The starting design is a 112-residue nanobody (VHH), modelled against a CoA-binding domain-containing protein, of which the sequence shown may be a single domain.

Target: MSEAPRINATDEEIERLLKEAKVVAVVGVSRDPTKASHIVAQYLRQHYRTYFVNPNADEIMGEKCYPSLKALPEVPDIVDVFRPPNAVPPVVDDAIEVGAKAVWLQLGIVNDAAAQKARDAGLTVVQDRCLMVEHQRLRSAGKL

Starting nanobody: EVQLVESGGGLVQAGGSLRLSCVASGITLYNRVLAWYRQPPGNERDWVATIYYNVTNLADSVKGRFTVSRDNAKNTLYLQMNSLEPEDTATYYCWDDRKEIWGQGTLVTVSS

Structure prediction before any mutation:
């Protein structure tokens, strides 16, 4: 049985977030072009200043990979997470520490405890949704 | 049960075209990463193309000659292959990333 996330931003909060954001960090980006993390990162580079976080790679798509959110040269507005649910908590902890505005857990990724922690710290939280799809929907509606 | 079934392969002269189909059952294709791979005789499987929602990527060796598309109503993934070369000879497979499953493959032979 699937479990729906209990913590999630509203459509209005998502619209505001995507309109106001300038910097996105993609955590768990893959060099494998068949992975959602690669495809979404490629899309986001066209719309936001985008950083890649992957401690296991030096470079992906010709862009530097950083070992952690703490190593980034600027604070991301959105931390876009492609990590399994059990690896989400340390990413959320780092997002809070660096002062990100939002944590976005991609499609199929839910961790309500970590999401609650981020929300309690004042971050906007999205779970189990694709940032690329939401961005495309809002663009086609003339809202981005 | 999830199945992917490829079809459309065959023998074609160099410079010709073929369209491969991959029909899915047991899943809907809309929100999935889907890919085409090919395995030349005696070699490893090589990535050919990926589609996720409306974004596509193609391997450099096939850019400008191949396109990948999806028909959600027919639950079918396509690979359009134009300007075929003998080096394109391979068994072509579709792949669903989420289930990590392959189809049975369809053989494409390009004669010089």
């Amino acid at each position: 049985m699937s479990e729906a996330p209990r913590i999630n931003a509203t459509d209005e909060e998502i619209e505001r977030l995507l309109k106001e954001a300038k910097v996105v960090a993609v955590v768990g980006v893959s060099r494998d072009p068949t992975k959602a993390s690669h495809i979404v990162a490629q899309y986001l580079r066209q719309h936001y200043r985008t950083y890649f976080v992957n401690p296991n790679a030096d470079e992906i798509m010709g862009e530097k990979c950083y070992p952690s959110l703490k190593a980034l040269p600027e604070v991301p507005d959105i931390v876009d997470v492609f990590r399994p649910p059990n690896a989400v908590p340390p990413v959320v902890d780092d997002a809070i520490e660096v002062g990100a505005k939002a944590v976005w857990l991609q499609l199929g990724i839910v961790n309500d405890a970590a999401a609650q922690k981020a929300r309690d710290a004042g971050l906007t939280v999205v779970q189990d949704r694709c940032l690329m799809v939401e961005h495309q929907r809002l663009r086609s509606a003339g809202k981005l | 049960e999830v199945q992917l079934v490829e079809s459309g392969g065959g023998l074609v002269q160099a410079g010709g075209s073929l369209r491969l189909s991959c029909v899915a059952s047991g899943i809907t294709l809309y929100n999935r990463v889907l890919a085409w791979y090919r395995q030349p005789p005696g070699n490893e499987r090589d990535w050919v193309a990926t589609i996720y929602y409306n974004v596509t990527n193609l391997a450099d060796s096939v850019k400008g000659r191949f396109t990948v598309s999806r028909d959600n109503a027919k639950n079918t993934l396509y690979l359009q292959m134009n300007s075929l070369e003998p080096e394109d000879t391979a068994t072509y497979y579709c792949w669903d990333d989420r289930k990590e499953i392959w189809g049975q493959g369809t053989l494409v032979t390009v004669s010089s």

Residues are numbered sequentially along each chain, not by an antibody scheme. All structures and binding effects here are computed, not measured.

The nanobody's CDR2 supplies much of the interface. Its Y52, Y53 and V55 cover a largely nonpolar target surface formed by A36, I39, C130, M132 and V133, while its N54 and N57 hydrogen-bond to target Q136 and Q42. Nearby, binder V33, Y37, W47 and T50 gather around the target loop carrying P33 and T34, and D97 in CDR3 forms a salt bridge with target K35. Every substitution below is made in the binder.

## Y53N+R98Y

Y53 rests on target M132 and V133, while R98 in CDR3 has no steady contact. The model suggests that Y53N+R98Y leaves affinity lower than that of the starting design. The variant has no reliable pose. Trading a ring for a small amide may uncover nonpolar surface, though R98Y could also be responsible.

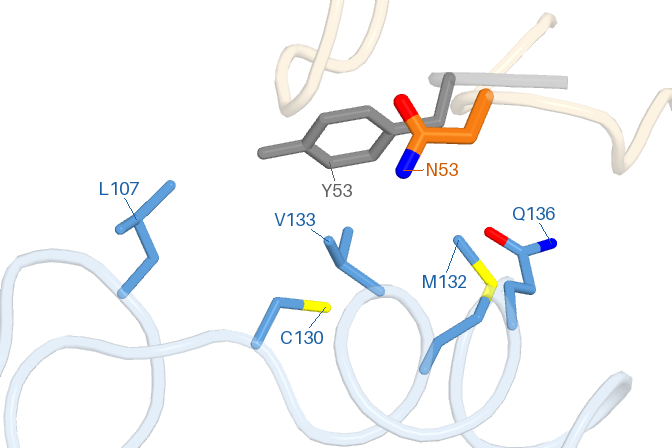
Y53N near target M132 and V133, with the old side chain gray, the new one orange and target residues blue, as in all close-ups. These views use one predicted model apiece and draw its polar contacts as dashes; only those that persist from model to model count as bonds in the text.

## N57Q+D97F

N57 hydrogen-bonds to target Q42, and D97 pairs with target K35. N57Q+D97F seems to diminish predicted affinity, and the model cannot place the variant with confidence. Phenylalanine cannot form a salt bridge, and the longer glutamine may misplace its amide, but the two effects cannot be separated.

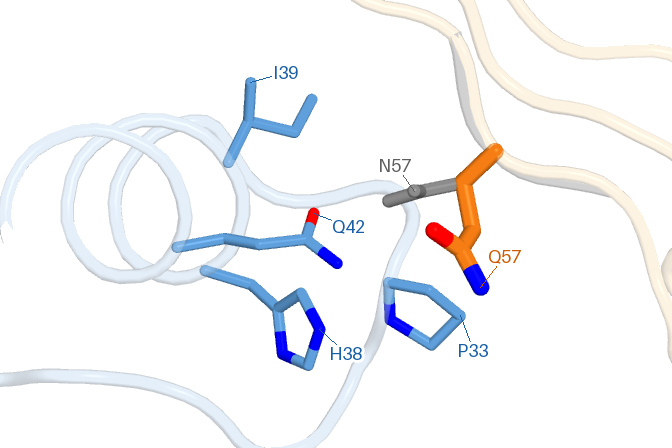
N57Q near target P33 and Q42, with the variant laid onto the earlier design's pose.

## V55S

V55 lies against target I39 and M132. The V55S variant is predicted to bind about as strongly as the starting design, which is retained. Serine keeps M132, gives up I39 and hydrogen-bonds to target Q136. Elsewhere, binder T50 picks up I39 and the backbone of target P33, binder A35 meets target T34, and binder Y53 loses M132. Gains and losses appear to cancel.

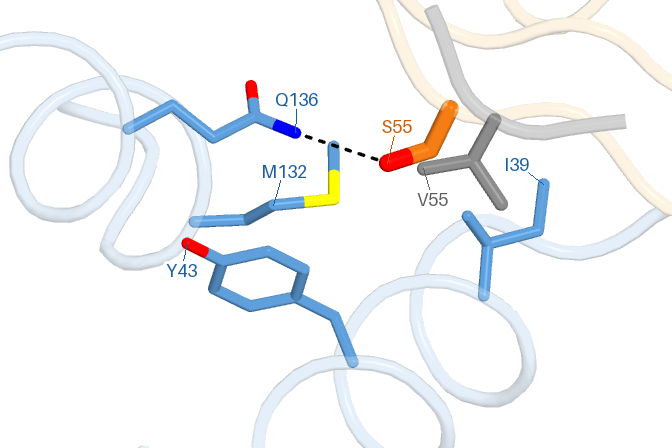
V55S near target I39, M132 and Q136.

## Y52F+Y53V

Y52 touches target A36, I39, C130 and M132, and Y53 covers M132 and V133. The model suggests that Y52F+Y53V lowers affinity, and it finds no dependable pose. Either the missing hydroxyl at 52 or the missing ring at 53 could be the cause.

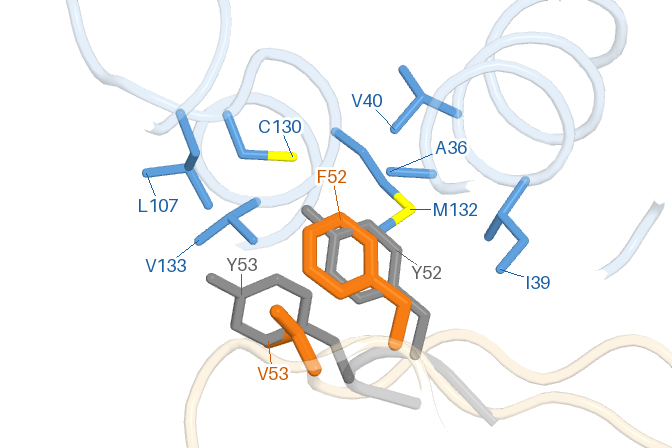
Y52F+Y53V near target A36, I39, C130, M132 and V133.

## Y52W

Here Y52, lodged among target A36, I39, C130 and M132, is replaced alone. Y52W seems to weaken modelled binding, and the pose becomes uncertain. Tryptophan is still aromatic, but its larger ring system may not fit a site enclosed by parts of two target helices.

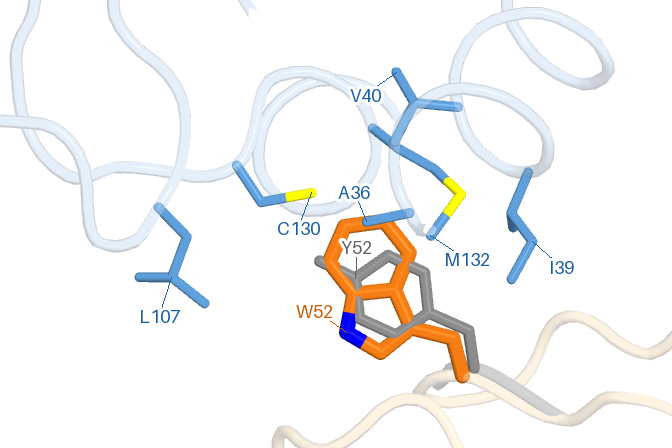
Y52W near target A36, I39, C130 and M132.

## N54V

The amide of N54 hydrogen-bonds to target Q136. The N54V variant is expected to bind less strongly than the starting design. No convincing pose emerges. Valine's side chain can neither donate nor accept a hydrogen bond, which probably leaves Q136 without its partner.

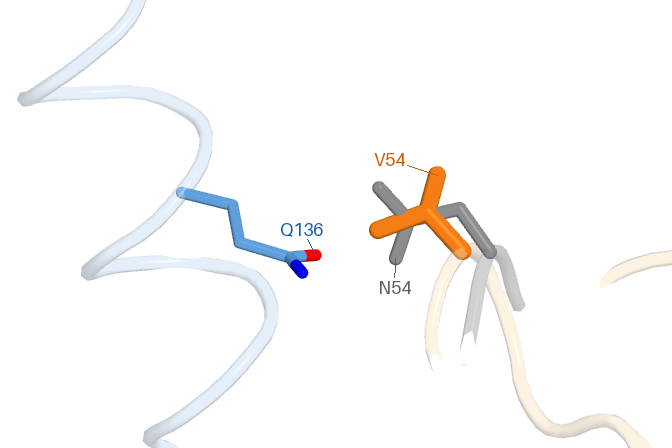
N54V near target Q136.

## V33Y

Binder V33, in CDR1, nestles against target T34, A36 and I39. The model suggests that V33Y reduces affinity, and it does not settle on a pose. A tyrosine ring plausibly needs more room than this valine occupies and so holds the surfaces apart.

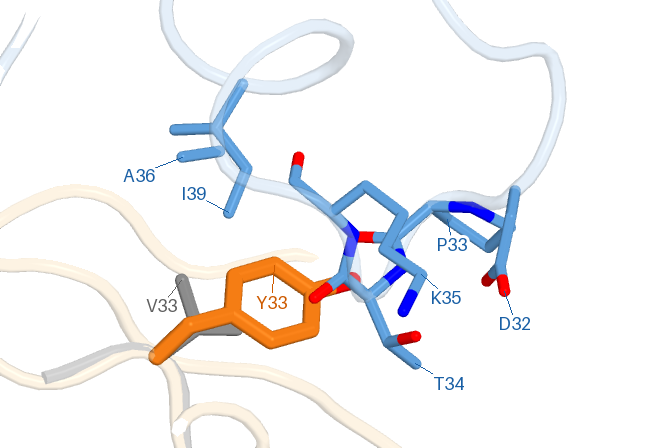
V33Y near target T34, A36 and I39, with the variant laid onto the earlier design's pose.

## Y53I+D97K

Y53 covers target M132 and V133, and D97 offsets the charge of target K35. Y53I+D97K appears to diminish computed affinity, with no trustworthy pose. Lysine would turn an attraction to K35 into a repulsion, and branched isoleucine may cover the surface less well than a flat ring. Either could suffice.

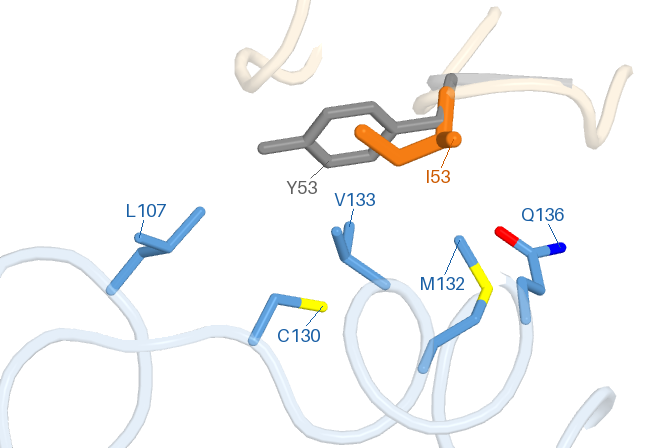
Y53I near target C130, M132 and V133.

## Y53L+D97V

The same contacts are at stake: Y53 with target M132 and V133, and D97 with target K35. The Y53L+D97V variant is predicted to bind more weakly than the starting design, which remains the best design so far. The pose is again unresolved. Valine removes the salt bridge without reversing the charge, but with the ring at 53 also gone, neither loss can be singled out.

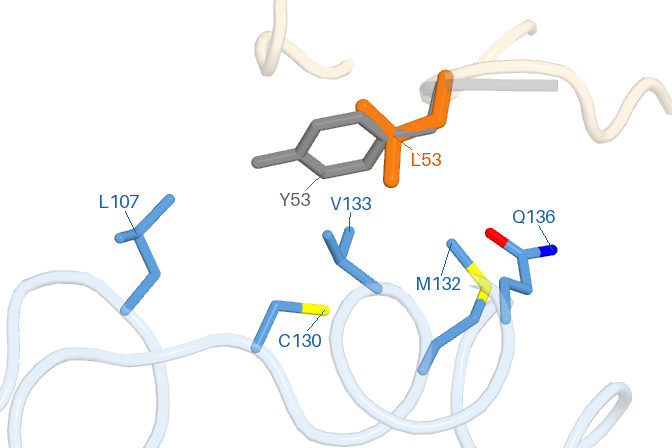
Y53L near target C130, M132 and V133, with the variant laid onto the earlier design's pose.

## Y53F+E100K

Y53 sits on target M132 and V133, while E100 in CDR3 makes no lasting contact. The model suggests that Y53F+E100K raises affinity, and both substitutions are carried forward.

F53 keeps the old contacts and adds target L107 and C130, although binder Y52 loses C130 and binder T50 loses target T34. Without its hydroxyl, the ring may settle more fully onto the nonpolar patch. K100 lies near the like-charged target K35, which offers no obvious benefit. The contacts point toward F53, but no variant isolates the source of the gain.

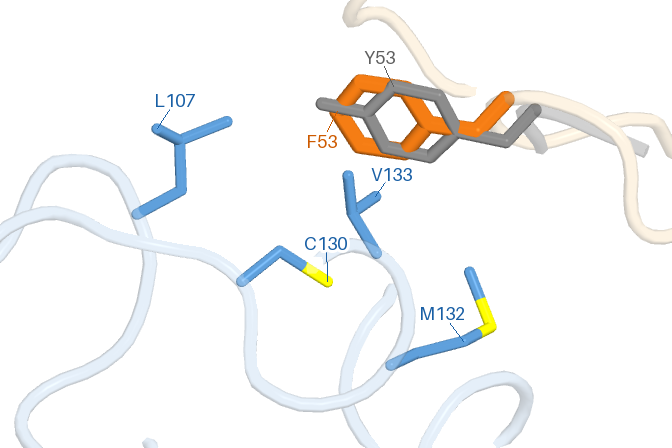
Y53F near target L107, C130, M132 and V133.

## F53H

F53 spans target L107, C130, M132 and V133. F53H seems to diminish predicted affinity sharply relative to the best design so far. Histidine holds only M132 and V133, while binder Y52 regains C130. A ring alone is evidently not enough: the smaller, more polar imidazole is probably a poor match for this hydrophobic patch.

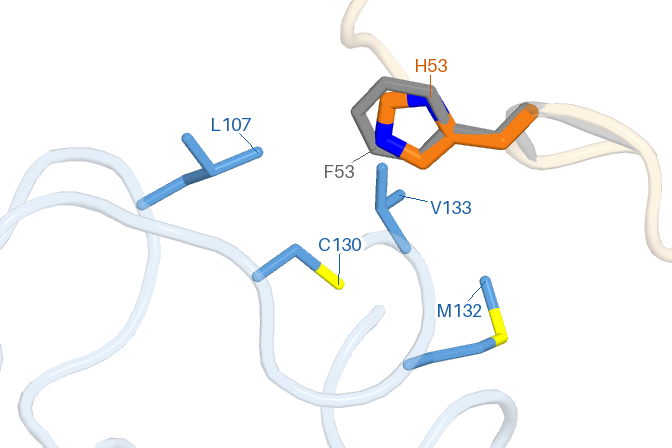
F53H near target L107, C130, M132 and V133.

## N57L

N57 supplies the hydrogen bond to target Q42. The N57L variant is predicted to bind far more strongly than the best design so far, and L57 joins F53 and K100 in later variants.

Leucine gives up the hydrogen bond and lies against target P33, while binder D97 adds close packing to its salt bridge with target K35. An exposed hydrogen bond often yields little, because water can satisfy the same groups. Burying the nonpolar proline ring is likely worth more here.

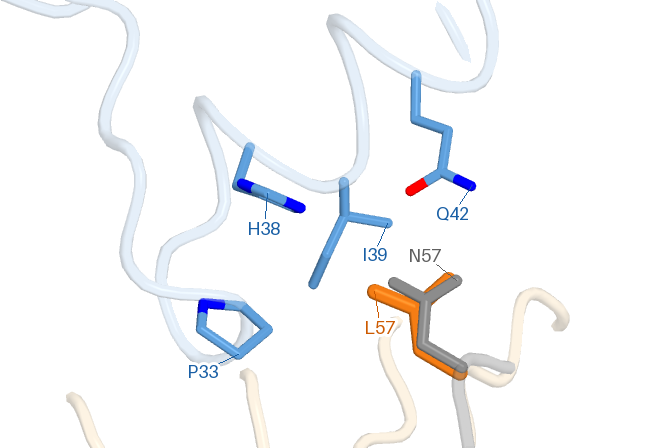
N57L near target P33 and Q42.

## N54T

N54 still hydrogen-bonds to target Q136. The model suggests that N54T leaves affinity about where it was, so N54 stays. Threonine preserves the bond. It resembles valine in shape but carries a hydroxyl, so the contrast with N54V, although tested in an earlier design, implies that hydrogen bonding is what matters at this position.

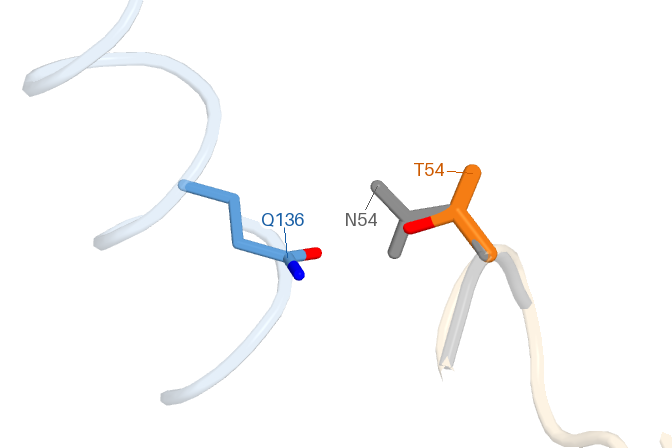
N54T near target Q136.

## N54G+V55S

N54 engages target Q136, and V55 touches target I39 and M132. N54G+V55S seems to cut modelled affinity steeply.

Glycine only grazes Q136. Serine hydrogen-bonds to it and keeps M132, but loses I39. Binder L57 gains target Q42, while binder W47, F53 and D97 lose their packing on target T34, C130 and K35, respectively. Since V55S alone was tolerated in the starting design, suspicion falls on glycine, which may loosen the loop, or on the combination.

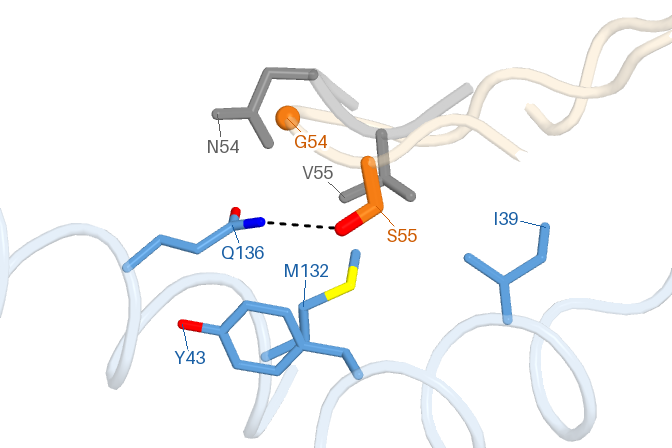
N54G+V55S near target I39, M132 and Q136.

## D97Q

D97 both packs against target K35 and pairs with its charge. The D97Q variant is expected to bind less strongly than the best design so far. Glutamine merely brushes target T34 and K35, and binder W47 loses T34. This single substitution suggests that a neutral polar group cannot stand in for the carboxylate, in keeping with the earlier paired changes at 97.

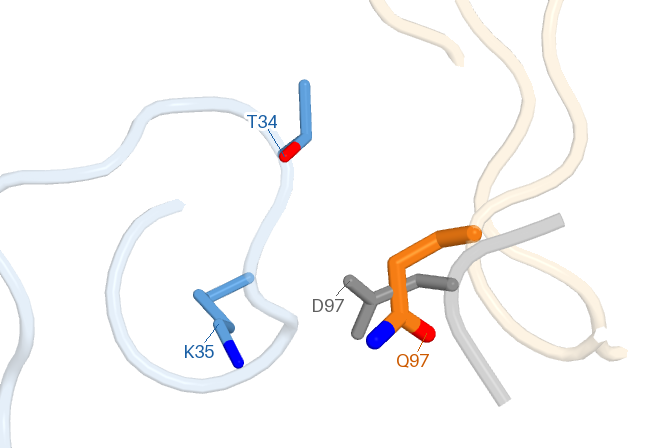
D97Q near target T34 and K35.

## Y52R+N54H

At this stage Y52 touches target A36, I39, V40, C130 and M132, and N54 bonds to target Q136. The model suggests that Y52R+N54H leaves affinity far lower than before, and it offers no credible pose. Arginine would bring a charge into a nonpolar site, and histidine may not reproduce the geometry of the hydrogen bond. Their separate costs are unknown.

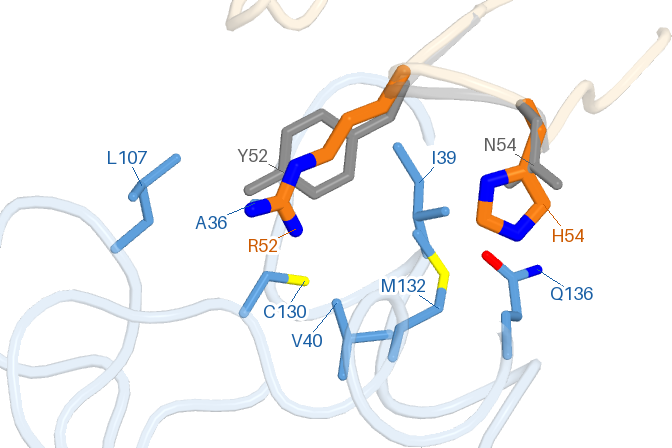
Y52R+N54H near target I39, M132 and Q136, with the variant laid onto the earlier design's pose.

## V33Y+D97S

Binder V33 fits against target T34, A36 and I39, while D97 holds target K35. V33Y+D97S appears to diminish computed affinity greatly, and the variant cannot be placed reliably. It combines a substitution that was unfavorable alone with removal of the salt bridge, so crowding and lost attraction may both contribute.

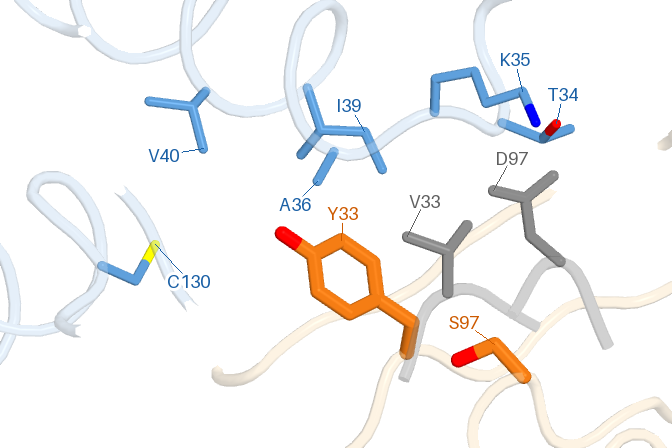
V33Y+D97S near target T34, K35, A36 and I39.

## L57F

L57 rests on target P33. The L57F variant is predicted to bind far less strongly than the best design so far. Phenylalanine lies against target Q42 instead of P33. Binder W47 loses target T34, and binder N54 loses its hydrogen bond to target Q136. The larger, rigid ring probably cannot take leucine's place and shifts the interface, so hydrophobicity alone does not seem to be enough.

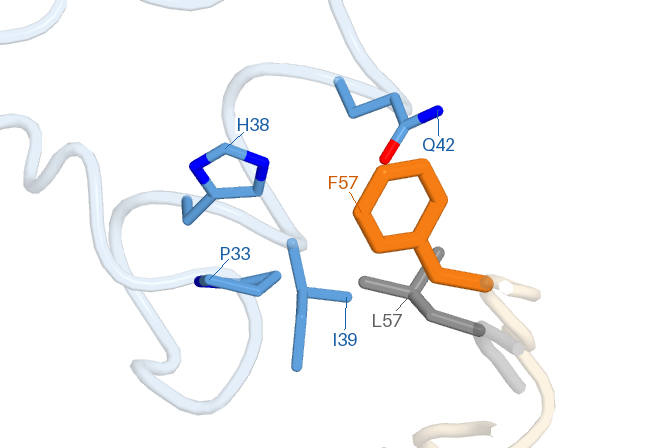
L57F near target P33 and Q42.

## The resulting design

The best design overall carries Y53F+N57L+E100K. It is predicted to bind far more strongly than the starting design, and its interface is modelled with confidence.

Final nanobody: EVQLVESGGGLVQAGGSLRLSCVASGITLYNRVLAWYRQPPGNERDWVATIYFNVTLLADSVKGRFTVSRDNAKNTLYLQMNSLEPEDTATYYCWDDRKKIWGQGTLVTVSS

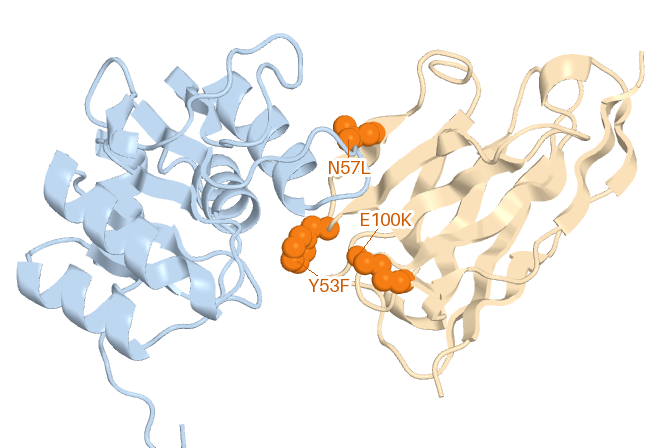
The whole final complex, with the target pale blue, the binder pale orange and the side chains that differ from the start as orange spheres.

## What this target wants from a binder

The predictions favor nonpolar side chains of well-matched size at the heart of the interface. Binder position 53 does best with phenylalanine over target L107, C130, M132 and V133, and position 57 with leucine on target P33. Tyrosine at 52 and a compact valine at 33 suit the surface around target A36 and I39. Binder Y37, W47 and T50 cradle the target's P33–T34 loop, and binder N31 touches target L107, but none of these was varied.

The model also favors two polar anchors: aspartate at binder position 97 opposite target K35, and a small hydrogen-bonding side chain at 54, asparagine or threonine, for target Q136. The bond to target Q42 appears dispensable. Binder position 55 tolerates serine in place of valine, at least in the starting design, and the value of K100 by itself is unknown.

The predictions argue against extra bulk at binder positions 33, 52 and 57, a polar ring at 53, a side chain that cannot hydrogen-bond at 54, and loss of the negative charge at 97.